# Side-chain replacements in a nanobody against ribosomal protein bS16

The target was bS16, a protein of the small subunit of the bacterial ribosome. The site in question spanned several of its strands, the neighbouring loops and parts of its helices, and the binder was a nanobody (VHH) of 121 residues.

Target sequence: MPTRIRLRRTGRKGQGYFRIVVADQEMARDGRVVATLGHYDPRAKPAVIDVDADKARAWLSQGARPTDTVRSLLRQAGVLKGGAGGPAAPAASPAPPPE

Starting binder sequence: QWQLVESGGGLVQAGGSLRLSCTASGRTIIVYVMGWYRQTAGNEREWVAFIYAGGMANYADSVKGRFTISRDNAKNTVYLQMNSLKPEDTAVYYCARLGFSEYYDRPEYYWGQGTPVTVSS

A model of the two together, with the target as the first chain:
Amino acid sequence: MPTRIRLRRTGRKGQGYFRIVVADQEMARDGRVVATLGHYDPRAKPAVIDVDADKARAWLSQGARPTDTVRSLLRQAGVLKGGAGGPAAPAASPAPPPE
Amino acid sequence: QWQLVESGGGLVQAGGSLRLSCTASGRTIIVYVMGWYRQTAGNEREWVAFIYAGGMANYADSVKGRFTISRDNAKNTVYLQMNSLKPEDTAVYYCARLGFSEYYDRPEYYWGQGTPVTVSS
Repeated sequence: MPTRIRLRRTGRKGQGYFRIVVADQEMARDGRVVATLGHYDPRAKPAVIDVDADKARAWLSQGARPTDTVRSLLRQAGVLKGGAGGPAAPAASPAPPPE
Repeated sequence: QWQLVESGGGLVQAGGSLRLSCTASGRTIIVYVMGWYRQTAGNEREWVAFIYAGGMANYADSVKGRFTISRDNAKNTVYLQMNSLKPEDTAVYYCARLGFSEYYDRPEYYWGQGTPVTVSS
């Protein structure tokens, strides 16, 4: 599978904010980012999930595979089926992968 | 400078309806998550609703079924239709653009000045 949709920590250490990115799964380090789909702020009450739904759906249809965390976020934002209509509850989610 | 301006608040009896508007000047809201929050004196702002750029909406449990968030991109405006109002809905209502700063690489939220809503019993 050539690409993943994953969280990438924003540039400042300890800020707790994330970009939602499409990355080349085969890169050894952080994987090369080929697209940015949006942002995730787990510290907001409720968490803010800001995603370009059309762009996300396009990458998903081409076989990009979300991580489990991103899949949950996309459901909460209404990009994927089965999302609840209520606010996101990010407290149960662990810290995203490093880098 | 651009700003978010809320309007449509006022005094209404329980069971009544109000429609709040939030219009942005100078900048688009089309590609952003927009939200409504409310605040009573001495309390933190409470989330009410989100509308995503694609049109999906999420609501707090306390307003589900009674409130509807929508947007009119041509008018650069977000609405909150509030039906079956209860005295518990009394608050100052704030519109927010829940954006992200590419320059600072972090969330960048903009708030309106608020519109007061009073629901009398």

All structures and outcomes were computed, with a prediction of the interface standing in for a laboratory assay. Residues are numbered sequentially along each chain rather than by an antibody convention.

In the starting model, the binder's CDR1 lay against target Asp50, and its CDR2 reached target Ala77 and Gly78 at the end of a helix. Binder Trp47 and Phe50 rested on target Pro46, while CDR3 covered target Thr10, Gly11, Tyr17, Arg19, His39, Asp41 and Val48. Each variant was made from the best design so far and compared with it.

## The strand around target Asp50 and its surroundings

Val33Leu produced much tighter predicted binding. In CDR1, valine had touched only target Asp50. Leucine kept that contact, reached target Val48 and hydrogen-bonded to Asp50 through its backbone. The pose shifted, and binder Arg97 gained a salt bridge with the same aspartate. The longer hydrophobic side chain probably seated the binder better along this strand. Leu33 was carried forward.

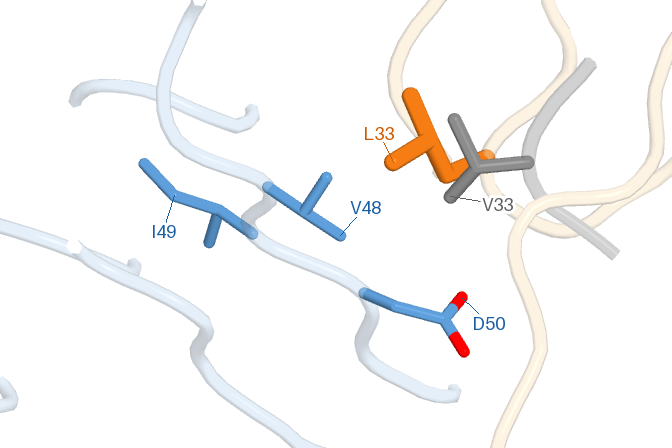
Val33Leu, with the old side chain in gray, the new one in orange, and target Val48, Ile49 and Asp50 in blue. In every panel, a dashed line is a polar contact in that particular model; the description keeps to bonds found in a majority of the models.

Ala53Tyr rendered the binder far less potent in the prediction. This CDR2 alanine had rested against target Val51, whereas tyrosine found no stable partner. The binder moved, separating its Arg97 from target Asp50 and its Leu98 from target Val48. The ring was probably too bulky for the position, and alanine stayed.

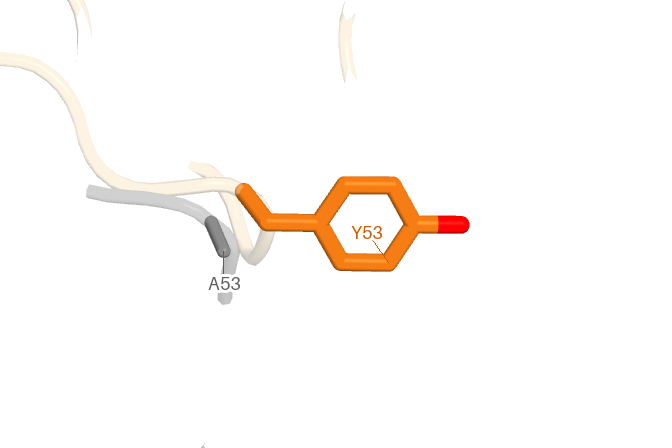
Ala53Tyr, with the old binder laid onto the new pose and no target residue near enough to draw.

The Phe100Trp form was predicted to grip the target much less tightly. In CDR3, phenylalanine had lain against target Thr10, Arg19 and His39, and tryptophan exchanged Arg19 for Tyr17. As the pose shifted, target Asp50 lost its polar bonds to binder Leu33 and Arg97, and binder Tyr52 left target Ile49. Fitting the larger ring into this design apparently disturbed other parts of the interface, and Phe100 was kept.

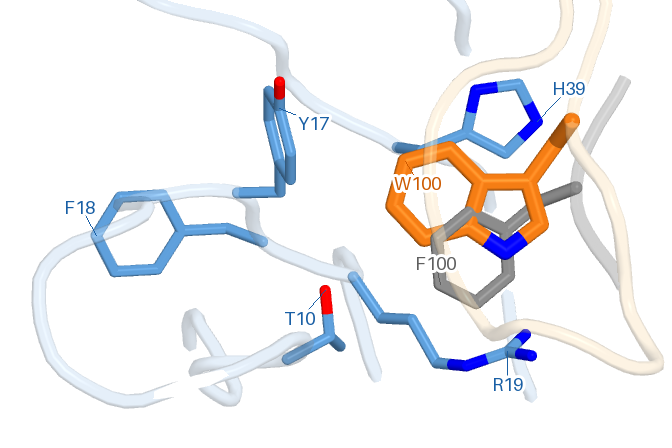
Phe100Trp beside target Thr10, Tyr17, Arg19 and His39.

Arg97Lys produced far weaker computed binding. The CDR3 arginine had formed a salt bridge with target Asp50, but lysine made no lasting contact. Both are positively charged, so the difference may have come from arginine's longer reach and its broad guanidinium group, which pairs well with a carboxylate. Arginine remained.

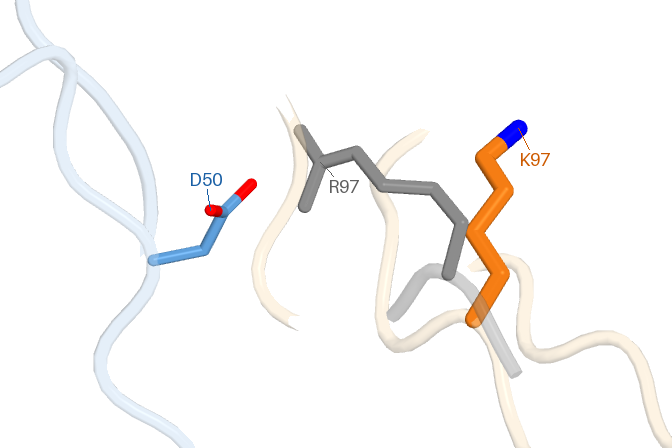
Arg97Lys beside target Asp50.

## The helix end at target Ala77

Gly54Ser made the binder more potent in the model. The CDR2 glycine had formed a hydrogen bond with target Ala77, backbone to backbone. Serine also bonded to that backbone and added contact with target Gly78, while the backbone of binder Leu98 gained a hydrogen bond to target His39. A small polar side chain plausibly suited the backbone groups exposed where a helix ends. Ser54 joined Leu33 in the best design so far.

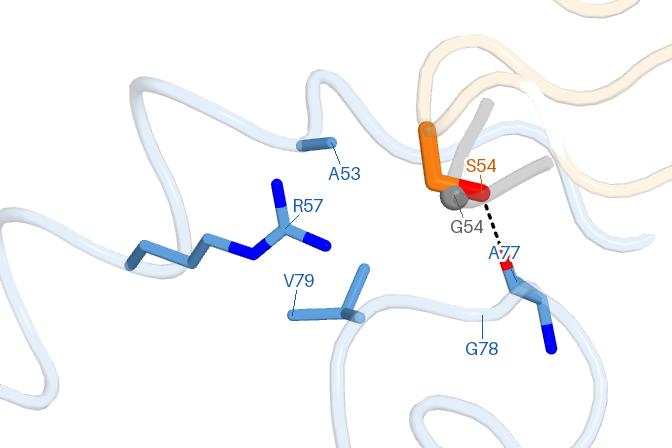
Gly54Ser among target Ala53, Arg57, Ala77, Gly78 and Val79.

The Tyr52Leu form had a much looser predicted grip. The CDR2 tyrosine had leaned on target Ala77, while leucine merely grazed target Ile49, Asp50, Val51 and Ala77. In the shifted pose, binder Tyr109 settled against target Asp41, but binder Leu33 and Ser54 lost their hydrogen bonds and Val31 left target Asp52. Leucine seemingly could not replace tyrosine's support for the surrounding loops, and it was not kept.

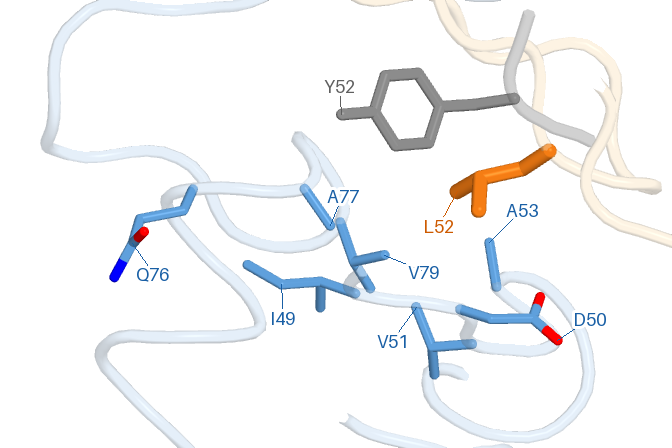
Tyr52Leu near target Ile49, Asp50, Val51 and Ala77.

Ala53Phe led to far weaker predicted binding. The binder's alanine had only brushed target Val51 and Ala53, whereas phenylalanine pressed against target Asp52, Ala53 and Asp54. Meanwhile, binder Val31 lost target Asp52, and the salt bridge from binder Arg97 broke. Together with the tyrosine variant, this suggested that a large ring here displaced useful contacts. Alanine again stayed.

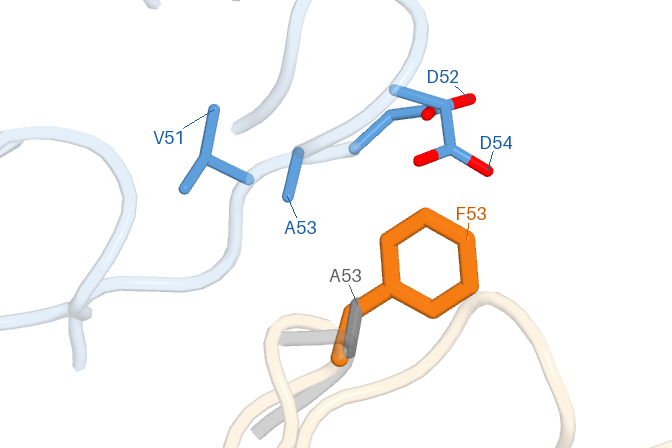
Ala53Phe beside target Val51, Asp52, Ala53 and Asp54.

## CDR3 and the surface around target His39

Phe100Trp, now made with Ser54 present, left the binder about equally potent in the prediction. Tryptophan kept phenylalanine's contacts with target Thr10, Arg19 and His39 and added Tyr17, without the earlier change of pose. The cost of the larger ring therefore seemed to depend on the rest of the binder. It brought no clear gain, and phenylalanine was retained.

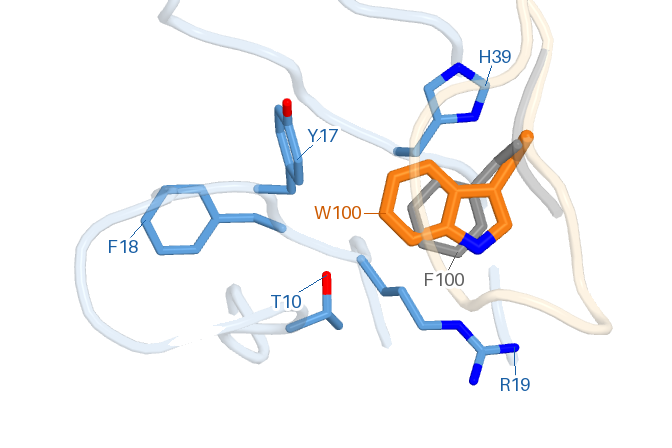
Phe100Trp with target Thr10, Tyr17, Phe18, Arg19 and His39.

The Leu98Arg form was computed to hold the target less tightly. Arginine preserved this CDR3 position's contact with target Val48 but lost its backbone hydrogen bond to target His39. The salt bridges from binder Arg97 to target Asp50 and from binder Asp105 to target Arg19 also disappeared. A long cationic side chain was probably ill suited beside a hydrophobic valine and another arginine. Leucine stayed.

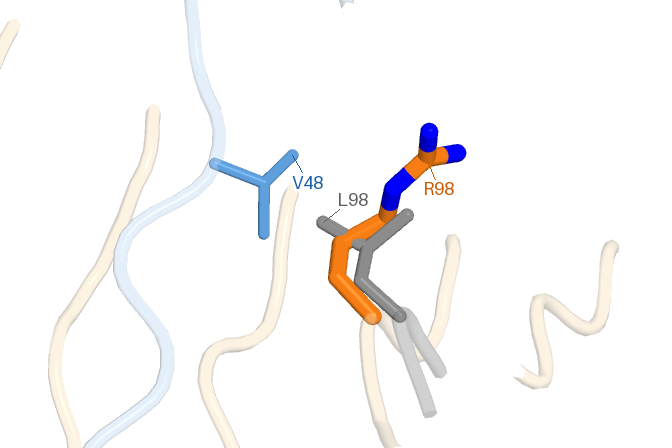
Leu98Arg beside target Val48.

Asp105Gly produced essentially unaltered predicted binding. The CDR3 aspartate had touched target Thr10, hydrogen-bonded through its backbone to Thr10 and Gly11, and formed a salt bridge with Arg19. Glycine kept only the bond to Gly11, and binder Gly99 lost a backbone hydrogen bond to target His39. The contacts did not explain why these losses cost so little. The replacement was not carried forward.

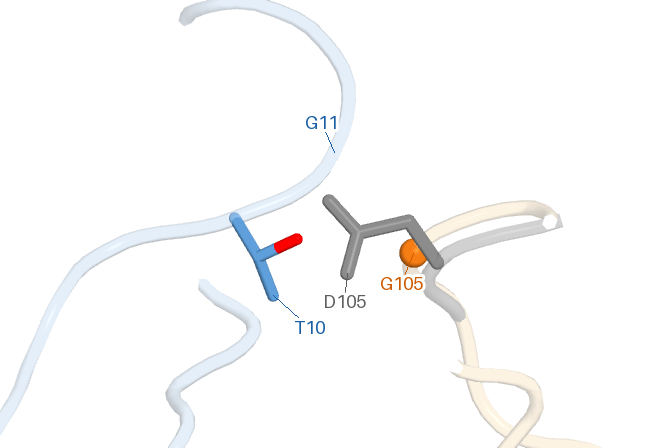
Asp105Gly near target Thr10 and Gly11, with the old binder laid onto the new pose.

## The CDR1 and CDR2 side of the interface

Tyr52Ile rendered the binder much less potent by prediction. Tyrosine had rested on target Ala77, but the isoleucine variant could not be placed reliably on the target, so no new contacts could be read. As with leucine, a branched aliphatic side chain appeared to be a poor substitute, and tyrosine remained.

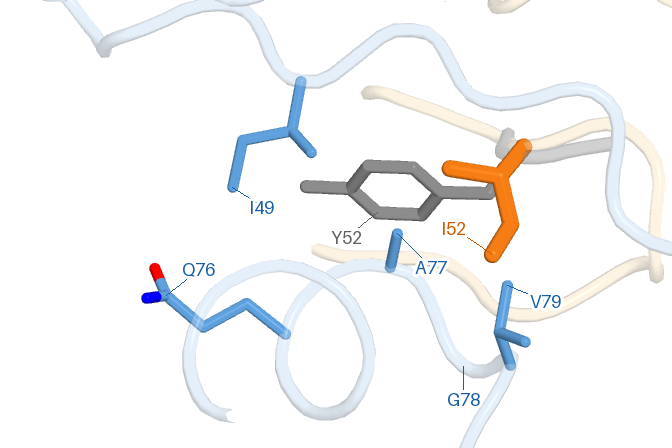
Tyr52Ile, with the variant laid onto the earlier design's pose near target Ile49, Gln76, Ala77 and Gly78.

The Ile30Ser form was predicted to grip more tightly. Neither residue at this CDR1 position made a persistent contact with the target. Binder Arg97 even lost its salt bridge to target Asp50, and binder Leu98 and Gly99 lost their backbone hydrogen bonds to target His39. The contacts thus did not account for the gain, although an indirect effect on loop shape was possible. Ser30 was carried forward with Leu33 and Ser54.

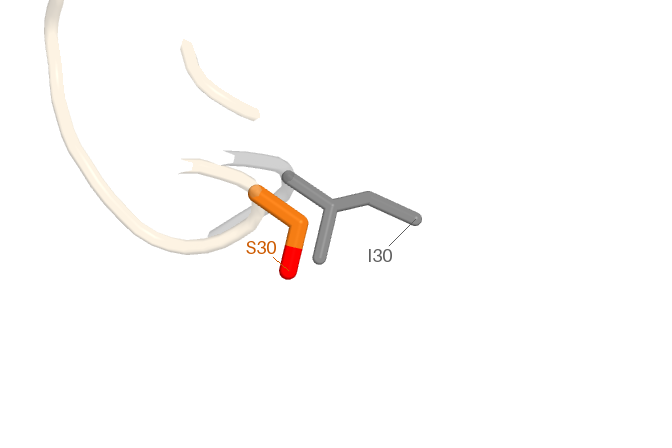
Ile30Ser, with no target residue close enough to be shown.

## The surfaces around target Asp41 and Asp52

Pro107Leu gave far weaker modelled binding. The CDR3 proline had nestled against target Tyr17 and His39, while leucine lay against Asp41 and Val48 instead. The pose changed, bringing binder Phe50 onto target Val48 but separating binder Val31 from target Asp52. Binder Leu33 also lost its Val48 contact and its hydrogen bond to target Asp50. Proline's compact, rigid ring may have held CDR3 in a suitable shape, and it was retained.

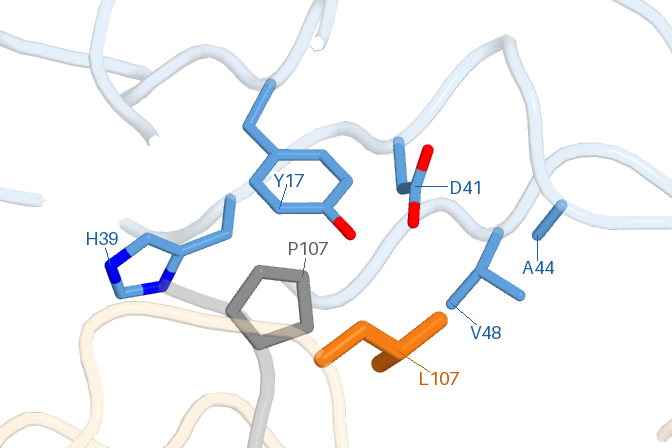
Pro107Leu among target Tyr17, His39, Asp41 and Val48.

Val31Asp lowered the binder's predicted potency. The CDR1 valine had touched target Asp52, and aspartate placed a negative charge close to both target Asp52 and Asp54. Repulsion probably outweighed the contacts gained elsewhere, from binder Met56 to target Ala77 and from binder Gly99 to target His39. Valine stayed.

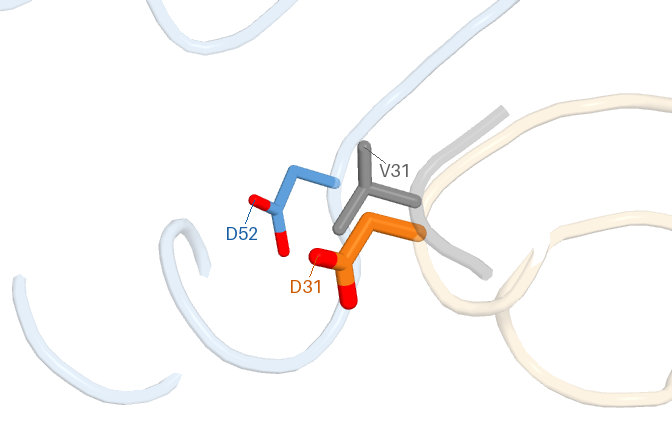
Val31Asp beside target Asp52.

The Tyr109Glu form had a far weaker computed grip. The CDR3 tyrosine had hydrogen-bonded to target Asp41 and lain against target Val48. With glutamate, no dependable arrangement of the complex emerged, so any explanation was tentative. The replacement removed both the ring and its hydroxyl donor, and would have brought a like charge toward Asp41. It was set aside.

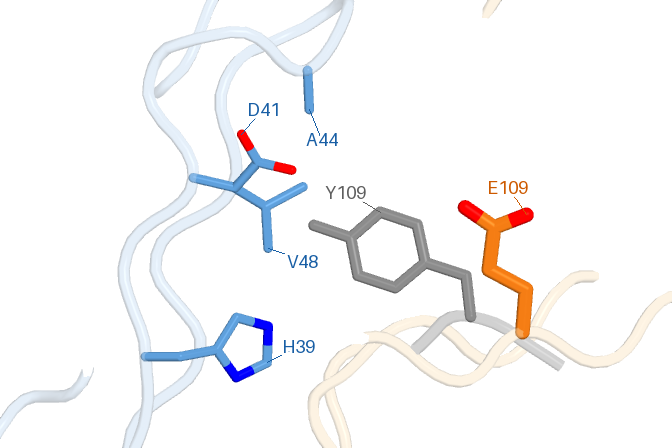
Tyr109Glu with target His39, Asp41, Ala44 and Val48.

Tyr109Ile produced weaker predicted binding. Isoleucine maintained neither of tyrosine's contacts with target Asp41 and Val48, and binder Tyr52 lost target Ile49. Binder Arg97 and Asp105 regained their salt bridges and Gly99 its hydrogen bond, without making up the difference. Hydrophobicity alone seemed insufficient at a position where tyrosine supplied both reach and a hydrogen bond. Tyr109 was kept.

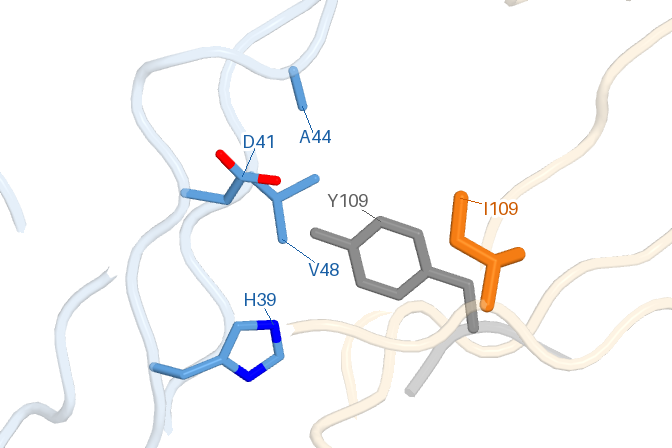
Tyr109Ile near target His39, Asp41, Ala44 and Val48.

## CDR2 and the target helices

Ser54Arg rendered the binder far less potent in the model. Serine had bonded to the backbone of target Ala77 and touched Gly78, whereas arginine lay against target Asp54 and formed a salt bridge with it. Binder Asp105 also regained its bridge to target Arg19, but binder Val31 left target Asp52 and binder Leu33 lost its hydrogen bond to target Asp50. The new charge pairs apparently could not repay the lost fit at the helix end and along CDR1. Serine remained.

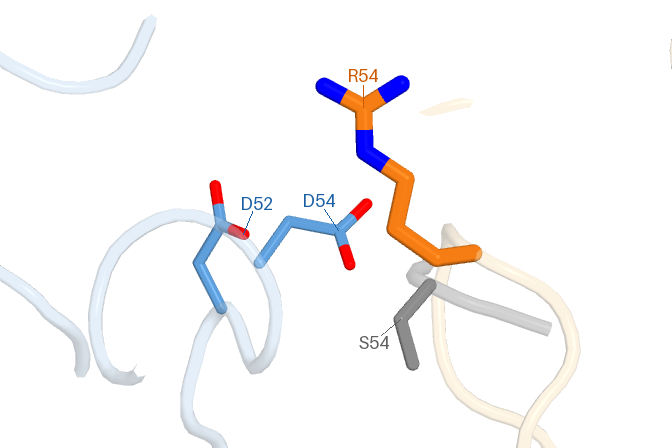
Ser54Arg near target Asp52 and Asp54, with the old binder laid onto the new pose.

The Tyr52Phe form was predicted to grip much less tightly. Tyrosine had rested against target Ile49 and Ala77, while phenylalanine only skimmed Ile49. The two differ by a hydroxyl alone, so that group seemed important, even though no hydrogen bond was seen for it. Leucine and isoleucine lacked it too, suggesting that the full length of tyrosine was needed to engage Ala77. Tyrosine was retained.

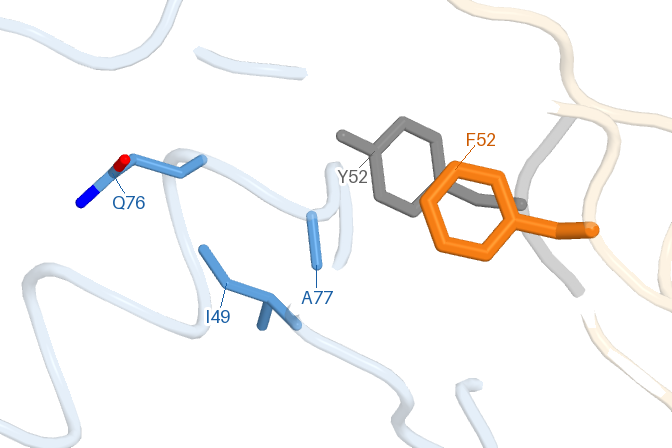
Tyr52Phe beside target Ile49, Gln76 and Ala77.

## The interface as a whole

The best design overall was Ile30Ser + Val33Leu + Gly54Ser. Its interface was modelled with confidence, and its predicted binding was far better than that of the starting design.

Final binder sequence: QWQLVESGGGLVQAGGSLRLSCTASGRTISVYLMGWYRQTAGNEREWVAFIYASGMANYADSVKGRFTISRDNAKNTVYLQMNSLKPEDTAVYYCARLGFSEYYDRPEYYWGQGTPVTVSS

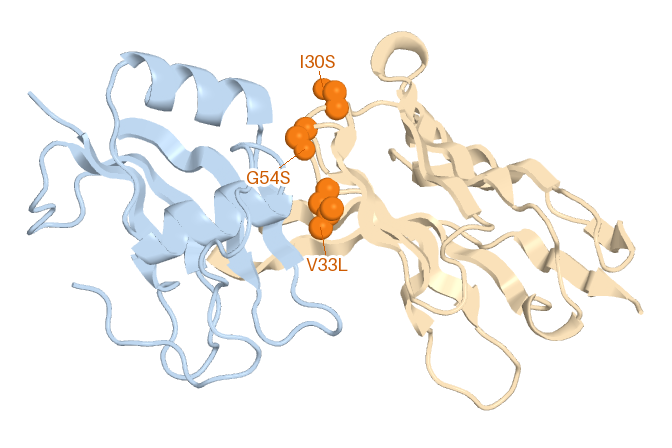
The whole final complex, with the target in pale blue, the binder in pale orange and the side chains that differ from the start as orange spheres.

The predictions favored a binder that combined hydrophobic contact along target Val48 and Ile49 with well-placed hydrogen bonds nearby. On the binder, that meant leucine at 33 against target Val48 and Asp50, tyrosine at 52 between target Ile49 and Ala77, and tyrosine at 109 joining target Asp41 and Val48. A small polar serine at 54 suited the end of the target helix. In CDR3, Phe100 and Pro107 covered the surface around target His39, and arginine was preferred to lysine at 97, although its salt bridge came and went. Serine was favored over isoleucine at 30 for reasons the contacts did not reveal, while Asp105 tolerated replacement by glycine. Binder Trp47 and Phe50 still rested on target Pro46, but neither was varied.

The predictions disfavored aromatic bulk at binder position 53, negative charge at 31 or 109, arginine at 54 or 98, leucine at 107, and every substitute tried for Tyr52 or Tyr109. Tryptophan at 100 was at best neutral. Added contacts, even salt bridges, did not improve predicted binding when CDR1 lost its seat along target Val48 to Asp52.